Shaping an antibody against a phage terminase subunit

Target, a P27 family phage terminase small subunit from Bacillaceae: MRVSDINKLRQELLKEYENDALKRAYVERYISFLKIDKKCDTDINKNGTMIWIVNGSQRFAKTNPAVTTKLEIAKKLERLEHLIGIAAEPEAPPPKEEKKNKRKSSLI

Starting binder, an antibody Fv: VH: QVQLQQPGAELVKPGASVKLSCKASGYSFTSKYMNWVKQRPGQGLEWIGNVYPKSGDTNYNEKFKNKATLTVDTSSSTAYMQLSSLTSDDSAFYYCVREKLFILDYWGQGTLVTVSA VL: EIVMTQAAPSVPVTPGESVSISCRSSKSLLFYFSANFLNWFLQRPGQSPQLLIYRASSRASGVPDRFSGSGSETAFTLRTSRVEAEDVGVYYCMQTFQDPYTFGSGTKLELK

The two are predicted to dock like this:
């Protein structure tokens, strides 16, 4: 399963960008953040989304720091998915009035 | 200008083998997976597998692992699929398809393989 | 293996109508935040399939803007507005989320 295995995904993306140093750097950063996100999932599964803080006879619930970390890196992950070209592109605005030859199809 | 050129038809006998070709042009052949897809006449589509031309690495649908062998010749920018031990169930259109970032974006016109006694 | 289901085997249409075609997957195709690994193809009579939509919602180059894709995870819709005669054919959804890649059974768009 190439897409859902982080290490195999890294290898497949680097194949696509063998000679593109910028895209390769984005891929490595994306993979690094995916690994952090996975560690956060492990923490949340073990400790829950809320943790209890005890202060004398009082107890308070606070958000697990792993949840906060996931929220902070989510924007970075979305941006990196677009930068490395695996995300859906936003719908293009309507074409301007220029006529030109259409390509048959392309994701080049 | 991406083009994948396939022969139109192959007529073969049961029990024989056939080697289908797919000549690529208009892009860097070694940098994109090449996929093969089966379609029986009037039927749906089945993914057979793919090959990465630079390394020769392959991924097969388990259903076809003992039927199909995927190879490439990088010097001629040509992908090949060999089908072995042919039966009437192998009579179908076979397409080669380029893959870019997990997208099957350009299709050949297909080769109709007919297995006839 | 991920099963792709297109419940409607055919959809009759009148030229100028809008039509929606549904596709469901047996497993979520969403990778993390924005990447649904779902493609739509049109196979016109006597032709090979042509990519229409990739990543669930992005139009391929040269595809008219009357085609749009939507949905996420396990439920996806292809919509075409103002159907034209050239839109006749069989529409397939396909996942590339995991091996083996799998296709839906197809939905034939027919003129009334």
């Amino acid at each position: 399963m190439r897409v859902s295995d982080i290490n195999k995904l890294r290898q497949e993306l680097l194949k696509e960008y063998e000679n593109d140093a910028l895209k390769r750097a984005y891929v490595e950063r994306y993979i690094s953040f995916l690994k952090i996100d996975k560690k956060c999932d492990t923490d949340i599964n073990k400790n829950g989304t809320m943790i209890w803080i005890v202060n004398g006879s009082q107890r308070f619930a606070k958000t697990n720091p792993a949840v906060t970390t996931k929220l902070e890196i989510a924007k970075k992950l979305e941006r990196l998915e677009h930068l490395i070209g695996i995300a859906a592109e936003p719908e293009a605005p309507p074409p301007k009035e220029e006529k030109k030859n259409k390509r048959k199809s392309s994701l080049i | 200008q991406v083009q994948l050129q396939q022969p139109g038809a192959e007529l073969v006998k049961p029990g024989a083998s056939v080697k289908l070709s797919c000549k690529a042009s208009g892009y860097s052949f070694t940098s994109k997976y090449m996929n093969w897809v089966k379609q029986r006449p009037g039927q749906g589509l089945e993914w057979i597998g793919n090959v990465y031309p630079k390394s020769g690495d392959t991924n097969y649908n388990e259903k076809f692992k003992n039927k199909a062998t995927l190879t490439v010749d990088t010097s001629s920018s040509t992908a090949y699929m060999q089908l072995s031990s042919l039966t009437s169930d192998d009579s179908a259109f076979y397409y080669c398809v380029r893959e870019k970032l997990f997208i099957l974006d350009y299709w050949g016109q297909g080769t109709l393989v007919t297995v006839s006694a | 293996e991920i099963v792709m289901t297109q419940a409607a085997p055919s959809v009759p249409v009148t030229p100028g109508e809008s039509v929606s075609i549904s596709c469901r997957s047996s497993k979520s195709l969403l990778f993390y935040f924005s990447a649904n690994f779902l493609n739509w193809f049109l196979q016109r009579p006597g032709q090979s399939p042509q990519l229409l939509i990739y990543r669930a919602s992005s139009r391929a180059s040269g595809v008219p803007d009357r085609f749009s894709g939507s949905g996420s995870e396990t439920a996806f819709t292809l919509r075409t507005s103002r159907v034209e005669a050239e839109d006749v054919g069989v529409y397939y959804c396909m996942q590339t989320f995991q091996d083996p890649y799998t296709f839906g059974s197809g939905t034939k768009l027919e003129l009334k």

Heavy-chain residues carry H:, light-chain residues L:, and target residues no prefix; numbering runs sequentially along each chain. At the start, the heavy-chain loops meet a charged helical face around Glu12, Lys15 and Glu16. Light-chain CDR-L1 lies against Leu34, Ala74, Leu77 and Glu81, while CDR-L2 follows the loop around Ile86. Every structure and binding verdict here comes from computation, not experiment.

In CDR-L3, L:Tyr101 hydrogen-bonds to Arg2. Is L:Tyr101 to Trp a gain, a loss or a wash? A predicted wash. Trp rests against Arg2 without the hydrogen bond, perhaps an even trade, and Tyr stays.

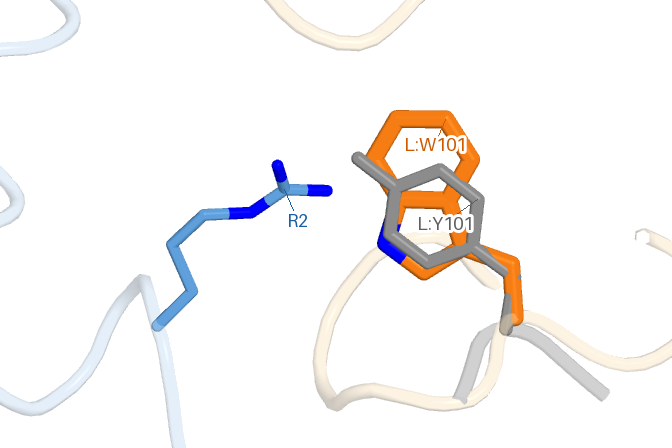
L:Tyr101 to Trp beside Arg2, with the old side chain gray, the new one orange and target residues blue. These views use one predicted model apiece and draw its polar contacts as dashes; the discussion ignores those that don't recur across predictions.

In CDR-H3, H:Phe102 touches Arg2, Val3, Leu9 and Glu12. What happens to affinity with H:Phe102 to Arg? Predicted affinity rises, and the change is kept. The binder repositions, and Arg forms a salt bridge with Glu12. Pairing that acid apparently outweighs the lost hydrophobic contacts.

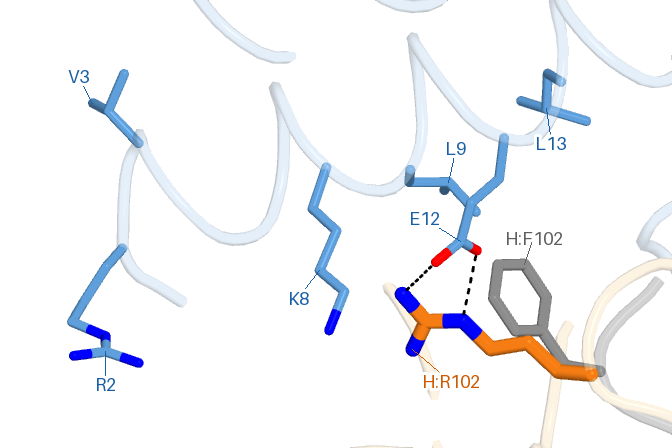
H:Phe102 to Arg with Arg2, Val3, Leu9 and Glu12.

H:Tyr52 in CDR-H2 lies against Lys15, and H:Leu101 in CDR-H3 against Leu13 and Glu16. In CDR-L1, L:Phe31 touches Met1, Leu9, Tyr30 and Leu34, and L:Phe33 meets Ala74, Leu77 and Glu81. Do H:Tyr52 to Phe, H:Leu101 to His, L:Phe31 to Leu and L:Phe33 to Pro together help, hurt or do neither? They are predicted to help, and all carry forward. Phe keeps Lys15, His hydrogen-bonds to Glu16 and the Gly85 backbone, Leu keeps Met1 and Leu34, and Pro sits against Ala74, Leu77 and Glu78. In the altered pose, L:Tyr32 hydrogen-bonds to the Lys70 backbone. Smaller neighbors may let it settle there, but no single change can take the credit.

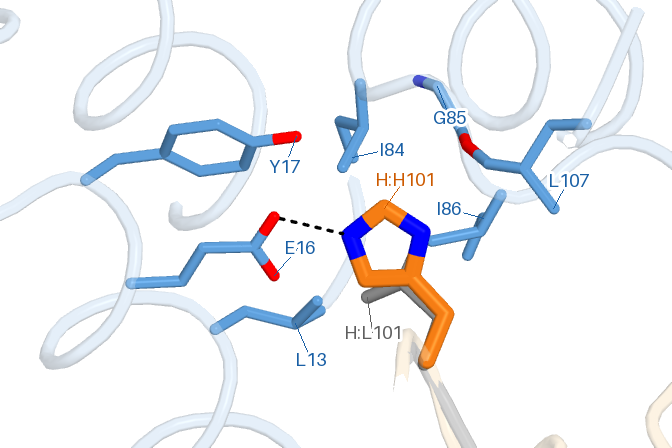
H:Leu101 to His near Leu13, Glu16 and Gly85, with the old binder laid onto the new pose.

H:Arg102 pairs with Glu12, while H:Ser55, H:Tyr106 and L:Ser61 have no lasting target contact. What do H:Ser55 to Arg, H:Arg102 to Tyr, H:Tyr106 to Met and L:Ser61 to Arg do to affinity? They lower it sharply in the prediction. The binder moves, and none of the new residues holds the target. The missing Glu12 salt bridge is the likeliest cause.

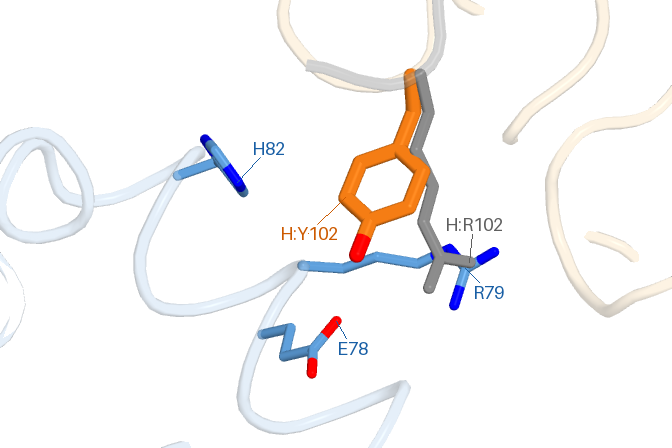
H:Arg102 to Tyr with Glu78, Arg79 and His82, the old binder laid onto the new pose.

L:Tyr32 touches Asp37, Lys70, Ala74 and Leu77, flanked by L:Leu31 on Met1 and Leu34 and L:Pro33 on the Ala74 helix. L:Asp99 pairs with Lys8. Where does a variant with L:Leu31 to Phe, L:Tyr32 to Asn, L:Pro33 to Lys and L:Asp99 to Glu land against the best design so far? Far below it, by prediction. Phe gains hydrophobic contacts, but Asn abandons the tyrosine's site. Lys approaches Lys70, and Glu, still paired with Lys8, approaches Glu12. Repulsion between like charges probably compounds the lost ring.

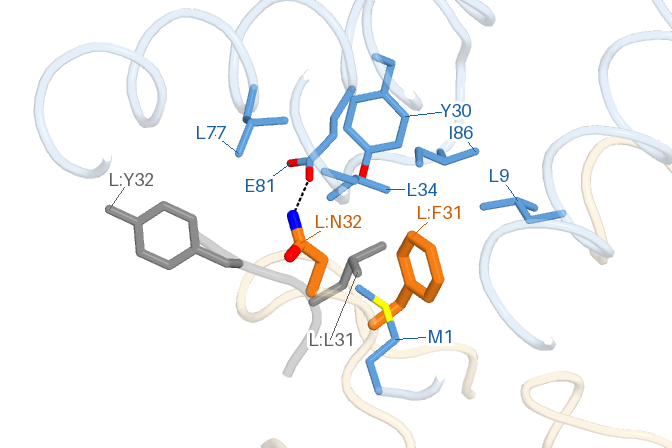
L:Tyr32 to Asn and L:Leu31 to Phe with Met1, Tyr30, Leu34 and Glu81.

H:Asp57 pairs with Lys15, L:Tyr32 lies between Asp37 and Leu77, and H:Asp105 and H:Tyr106 have no stable target partner. What is the expected outcome of H:Asp57 to Tyr, H:Asp105 to Lys, H:Tyr106 to Ser and L:Tyr32 to Ile? Binding is likely much impaired. Tyr touches Lys15 but cannot pair with its charge, Ile ends up by Glu81 and Ile86, and the other two remain out of contact. Losing both the salt bridge and the ring's site plausibly explains it.

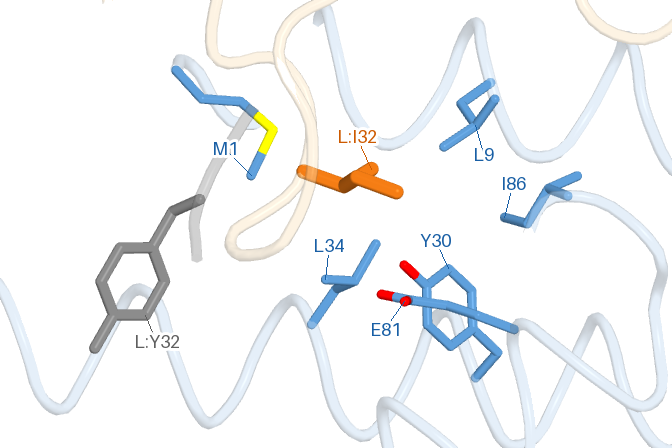
L:Tyr32 to Ile near Glu81 and Ile86, with the old binder laid onto the new pose.

H:Ser31 in CDR-H1 grazes Glu16, and L:Ser34 in CDR-L1 brushes Glu78 and Glu81. Are H:Ser31 to Thr and L:Ser34 to Phe a gain, a loss or a wash? A predicted loss. Thr stays marginal, while Phe reaches Glu81 and Ile86. The binder slides, costing H:Tyr33 its Glu12 contact and H:Asn59 its hydrogen bond to Lys8. The ring's bulk may be responsible.

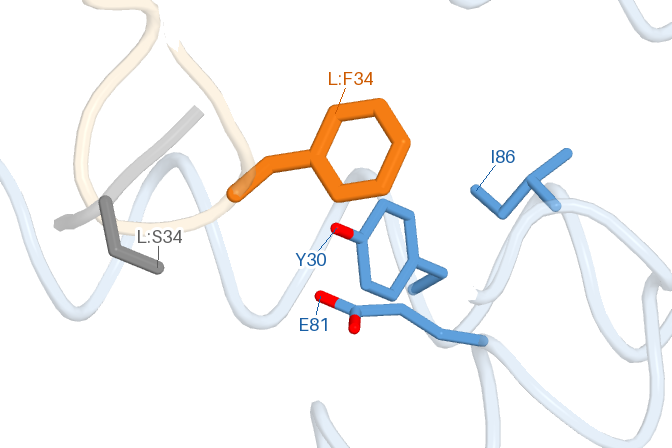
L:Ser34 to Phe with Tyr30, Glu81 and Ile86.

H:His101 hydrogen-bonds to Glu16 and the Gly85 backbone and touches Ile86, while L:Ala35 only skims Glu81. What happens to affinity with H:His101 to Leu and L:Ala35 to Val? Predicted affinity rises, and both are kept. The restored Leu touches Leu13, Glu16 and Ile86, and Val reaches Glu81 and Ile86. H:Lys32 also pairs with Glu16, and L:Ser34 hydrogen-bonds to Glu81. Covering Ile86 with nonpolar side chains may be the benefit, though neither change is isolated.

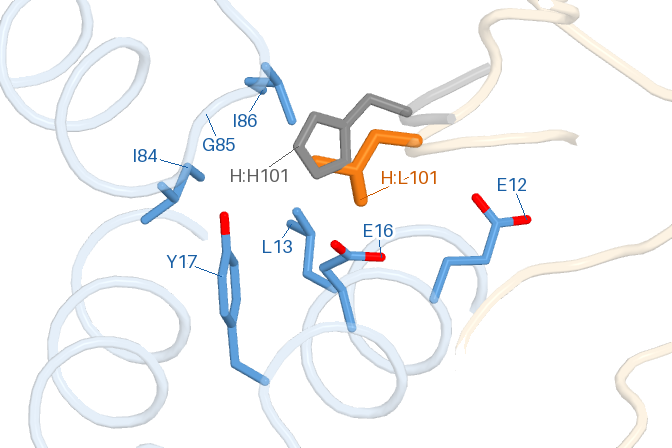
H:His101 to Leu with Leu13, Glu16, Gly85 and Ile86.

H:Leu101 now lies between Leu13 and Ile86, and H:Arg102 pairs with Glu12. Do H:Leu101 to His and H:Arg102 to Lys help, hurt or do neither? They are predicted to hurt. His regains its hydrogen bonds, but Lys pairs with Asp5 instead of Glu12 and sits near the like-charged Lys8. Positive charge alone may not reproduce what arginine's broad, flat tip does.

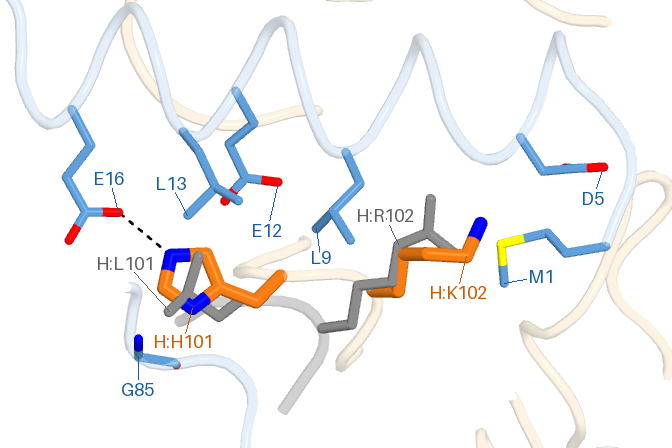
H:Leu101 to His and H:Arg102 to Lys with Asp5, Glu12, Leu13 and Glu16.

H:Phe52 rests on Lys15, H:Lys54 pairs with Glu18, H:Leu101 spans Leu13 and Ile86, and L:Ser57 has no regular contact. What do H:Phe52 to Leu, H:Lys54 to Glu, H:Leu101 to Val and L:Ser57 to Thr do to affinity? They are predicted to lower it. Leu loses Lys15, and the shorter Val loses Ile86. Glu pairs with Lys15 but sits near Glu18, and H:Asp57 loses its own Lys15 bridge. Thr's new contacts with Glu89 and Glu91 apparently cannot compensate.

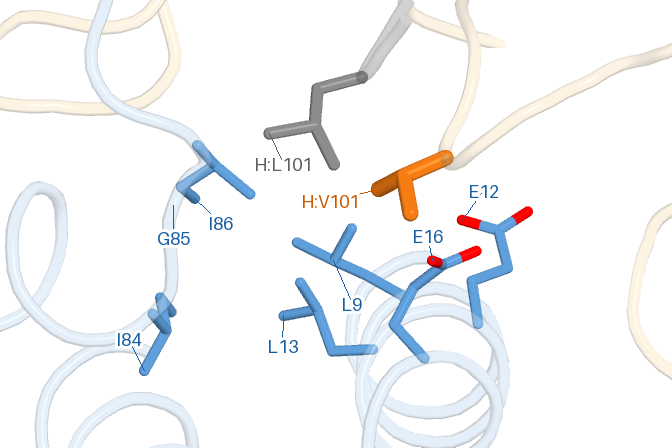
H:Leu101 to Val with Glu12, Leu13, Glu16 and Ile86.

H:Arg102 holds Glu12, and L:Tyr32 hydrogen-bonds to the Lys70 backbone beside Ala74 and Leu77. Where do H:Arg102 to Leu and L:Tyr32 to Thr land against the best design so far? Far below it in the model. Leu touches Met1, and Thr only brushes Leu34 and Glu81. Both former sites are vacated, and either loss could drive the fall.

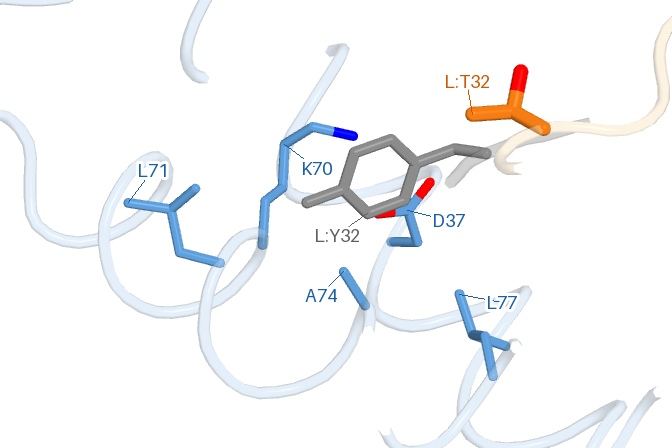
L:Tyr32 to Thr with Asp37, Lys70, Ala74 and Leu77.

H:Ser55 grazes Lys15, H:Asp57 pairs with it, H:Leu101 touches Leu13, Glu16 and Ile86, and L:Ser34 hydrogen-bonds to Glu81. What is the expected outcome of H:Ser55 to Asp, H:Asp57 to Glu, H:Leu101 to Tyr and L:Ser34 to Tyr? Binding is likely severely impaired. Both acids pair with Lys15, and Glu also reaches Lys8, but H:Tyr33 loses Lys15. H:Tyr101 trades Leu13 for Tyr17, and L:Tyr34 trades Glu81 for Glu78. The rings may fit poorly, though the contacts do not explain so large a drop.

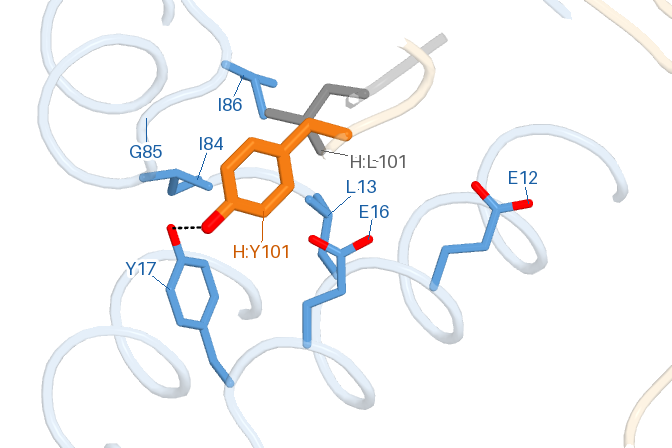
H:Leu101 to Tyr with Leu13, Glu16, Tyr17 and Ile86.

In CDR-L2, L:Arg55 hydrogen-bonds to the Ile86 backbone and touches Ala88. H:Phe52 meets Lys15, L:Leu31 meets Met1 and Leu34, and L:Pro33 meets the Ala74 helix. Are H:Phe52 to Gln, L:Leu31 to Thr, L:Pro33 to Asn and L:Arg55 to Trp a gain, a loss or a wash? A large predicted loss. The complex cannot be modelled reliably, so new contacts are unknown. Making several nonpolar contact residues polar at once may be too costly.

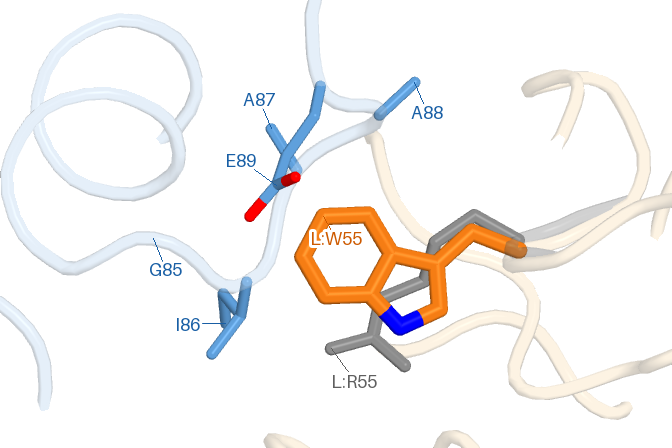
L:Arg55 to Trp near Ile86 and Ala88, with the variant laid onto the earlier design's pose.

L:Arg55 lies along Ile86 and Ala88, while nearby L:Ser57 has no consistent partner. What happens to affinity with L:Arg55 to Ala and L:Ser57 to Gly? Predicted affinity falls. Ala keeps only Ala88, Gly adds no contact, and L:Val35 loses Ile86. Arginine's reach and backbone hydrogen bond probably help secure this target loop.

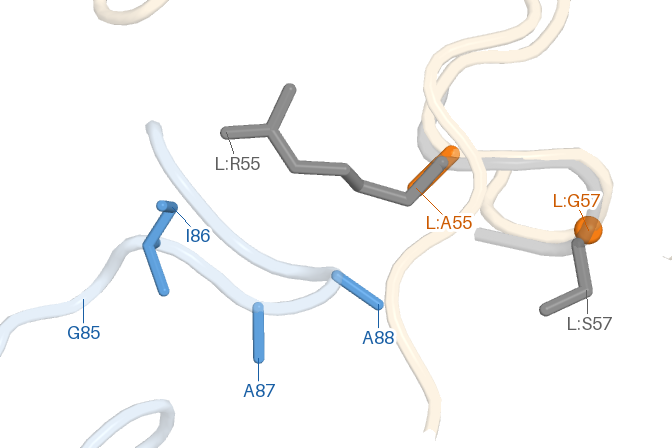
L:Arg55 to Ala and L:Ser57 to Gly with Gly85, Ile86, Ala87 and Ala88.

H:Tyr33 touches Glu12 and hydrogen-bonds to Lys15, H:Arg102 pairs with Glu12, L:Leu31 meets Met1 and Leu34, and framework L:Tyr54 rests on Glu89. Do H:Tyr33 to Gln, H:Arg102 to Leu, L:Leu31 to Asn and L:Tyr54 to Gln help, hurt or do neither? They are predicted to hurt badly. H:Gln33 hydrogen-bonds to Glu12 and Lys15, and Asn to Tyr30, but L:Gln54 loses contact. Leu touches Glu12 without balancing its charge, H:Glu99 sits close to that acid, and H:Asp57 loses Lys15. The new hydrogen bonds seem poor substitutes for salt bridges.

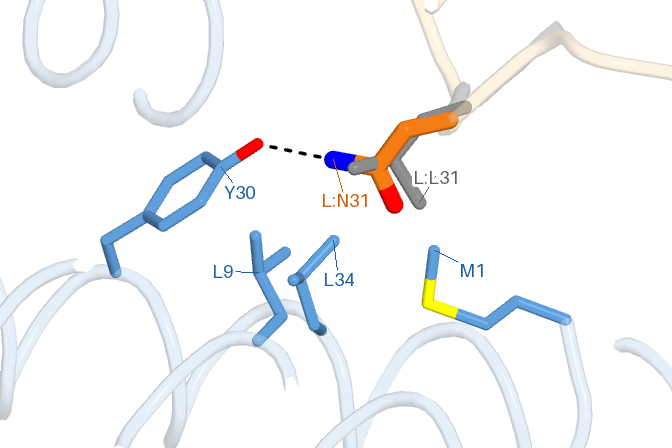
L:Leu31 to Asn with Met1, Leu9, Tyr30 and Leu34.

L:Tyr32 lies among Asp37, Lys70, Ala74 and Leu77, and L:Phe97 in CDR-L3 touches Met1. What do L:Tyr32 to Leu and L:Phe97 to Ile do to affinity? They are predicted to lower it greatly. Both replacements make only glancing contact, and L:Pro33 loses Ala74. Hydrophobicity alone seems insufficient at L:32, since Leu lacks tyrosine's length and hydroxyl, although the lost L:Phe97 ring may contribute.

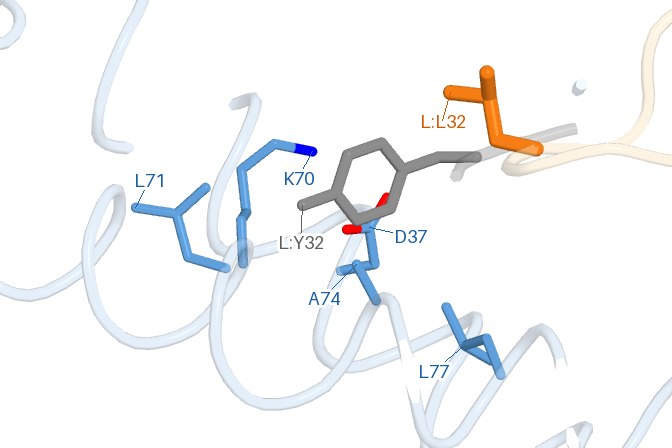
L:Tyr32 to Leu with Asp37, Lys70, Ala74 and Leu77.

H:Ser55 skims Lys15, H:Arg102 pairs with Glu12, L:Leu31 touches Met1 and Leu34, and L:Tyr32 reaches Lys70. Where do H:Ser55 to Asp, H:Arg102 to Gln, L:Leu31 to Phe and L:Tyr32 to Thr land against the best design so far? Far below it, by prediction. No dependable structure emerges, so contacts offer no explanation, but the result echoes the earlier trial that removed this Arg and Tyr together.

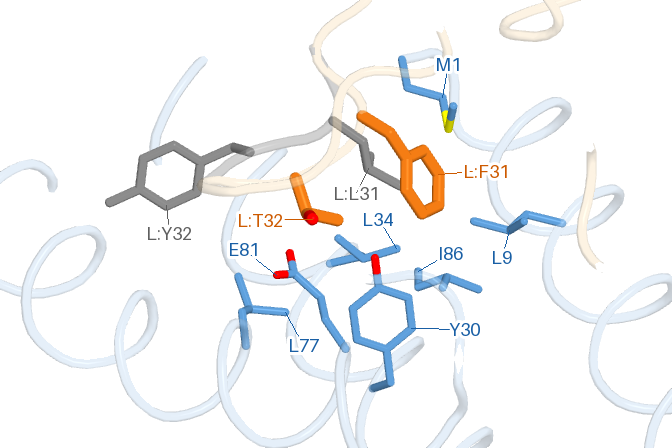
L:Leu31 to Phe and L:Tyr32 to Thr near Met1, Leu34 and Leu77, with the variant laid onto the earlier design's pose.

H:Leu101 touches Leu13, Glu16 and Ile86, L:Pro33 meets the Ala74 helix, L:Arg55 holds Ile86, and L:Asp99 pairs with Lys8. What is the expected outcome of H:Leu101 to Arg, L:Pro33 to Ala, L:Arg55 to Val and L:Asp99 to Tyr? Binding is likely impaired. Arg pairs with Glu16 and hydrogen-bonds along the backbone from Gly85 to Glu89, but leaves Leu13. Ala loses Ala74 and Leu77, Val touches only Ala87, and Tyr gives up the Lys8 salt bridge while hydrogen-bonding to Glu12. The added polar contacts apparently do not repay these losses.

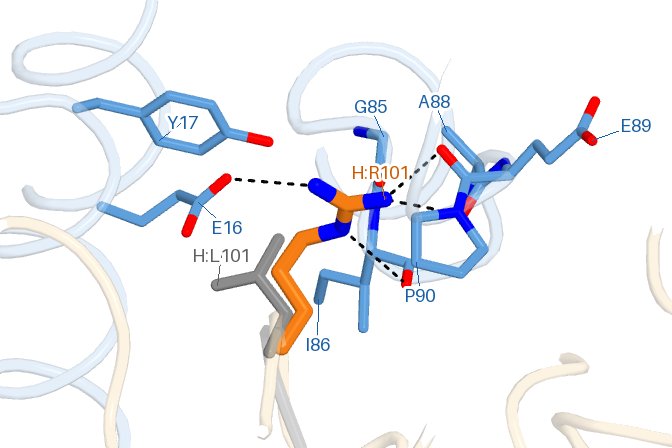
H:Leu101 to Arg with Glu16, Gly85, Ile86 and Glu89, the old binder laid onto the new pose.

The best design overall carries H:Tyr52 to Phe, H:Phe102 to Arg, L:Phe31 to Leu, L:Phe33 to Pro and L:Ala35 to Val, with H:Leu101 restored. It is predicted to bind far better than the start, through a confidently modelled interface.

Its sequence: VH: QVQLQQPGAELVKPGASVKLSCKASGYSFTSKYMNWVKQRPGQGLEWIGNVFPKSGDTNYNEKFKNKATLTVDTSSSTAYMQLSSLTSDDSAFYYCVREKLRILDYWGQGTLVTVSA VL: EIVMTQAAPSVPVTPGESVSISCRSSKSLLLYPSVNFLNWFLQRPGQSPQLLIYRASSRASGVPDRFSGSGSETAFTLRTSRVEAEDVGVYYCMQTFQDPYTFGSGTKLELK

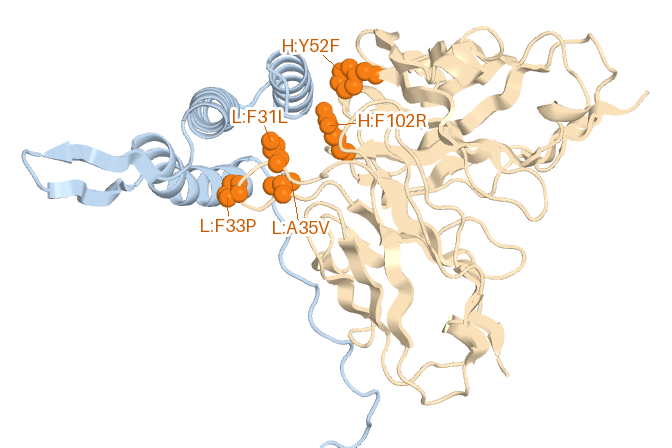
The final complex, with the target pale blue, the binder pale orange and side chains that differ from the start as orange spheres.

On the target's charged helix, the predictions favor Arg at H:102 facing Glu12, the only gain traced to a single change. Around it they favor rings at H:33 and H:52 against Lys15, Asp at H:57 and L:99 for Lys15 and Lys8, and Lys at H:32 and H:54 for Glu16 and Glu18.

Across the neighboring helices, they favor Tyr at L:32, reaching the Lys70 backbone, flanked by Leu at L:31 and compact Pro at L:33. Every variant lacking that tyrosine fares far worse, though each also carries other changes. Around Ile86, they favor Leu at H:101, Val at L:35 and Arg at L:55, with a small Ser at L:34 for Glu81.

The predictions discourage bulky rings at L:34, like charges brought near Glu12, Glu18, Lys8 or Lys70, and giving up established contacts for extra hydrogen bonds elsewhere. Most of these preferences come from grouped changes, so they say more about the combination than about any one residue.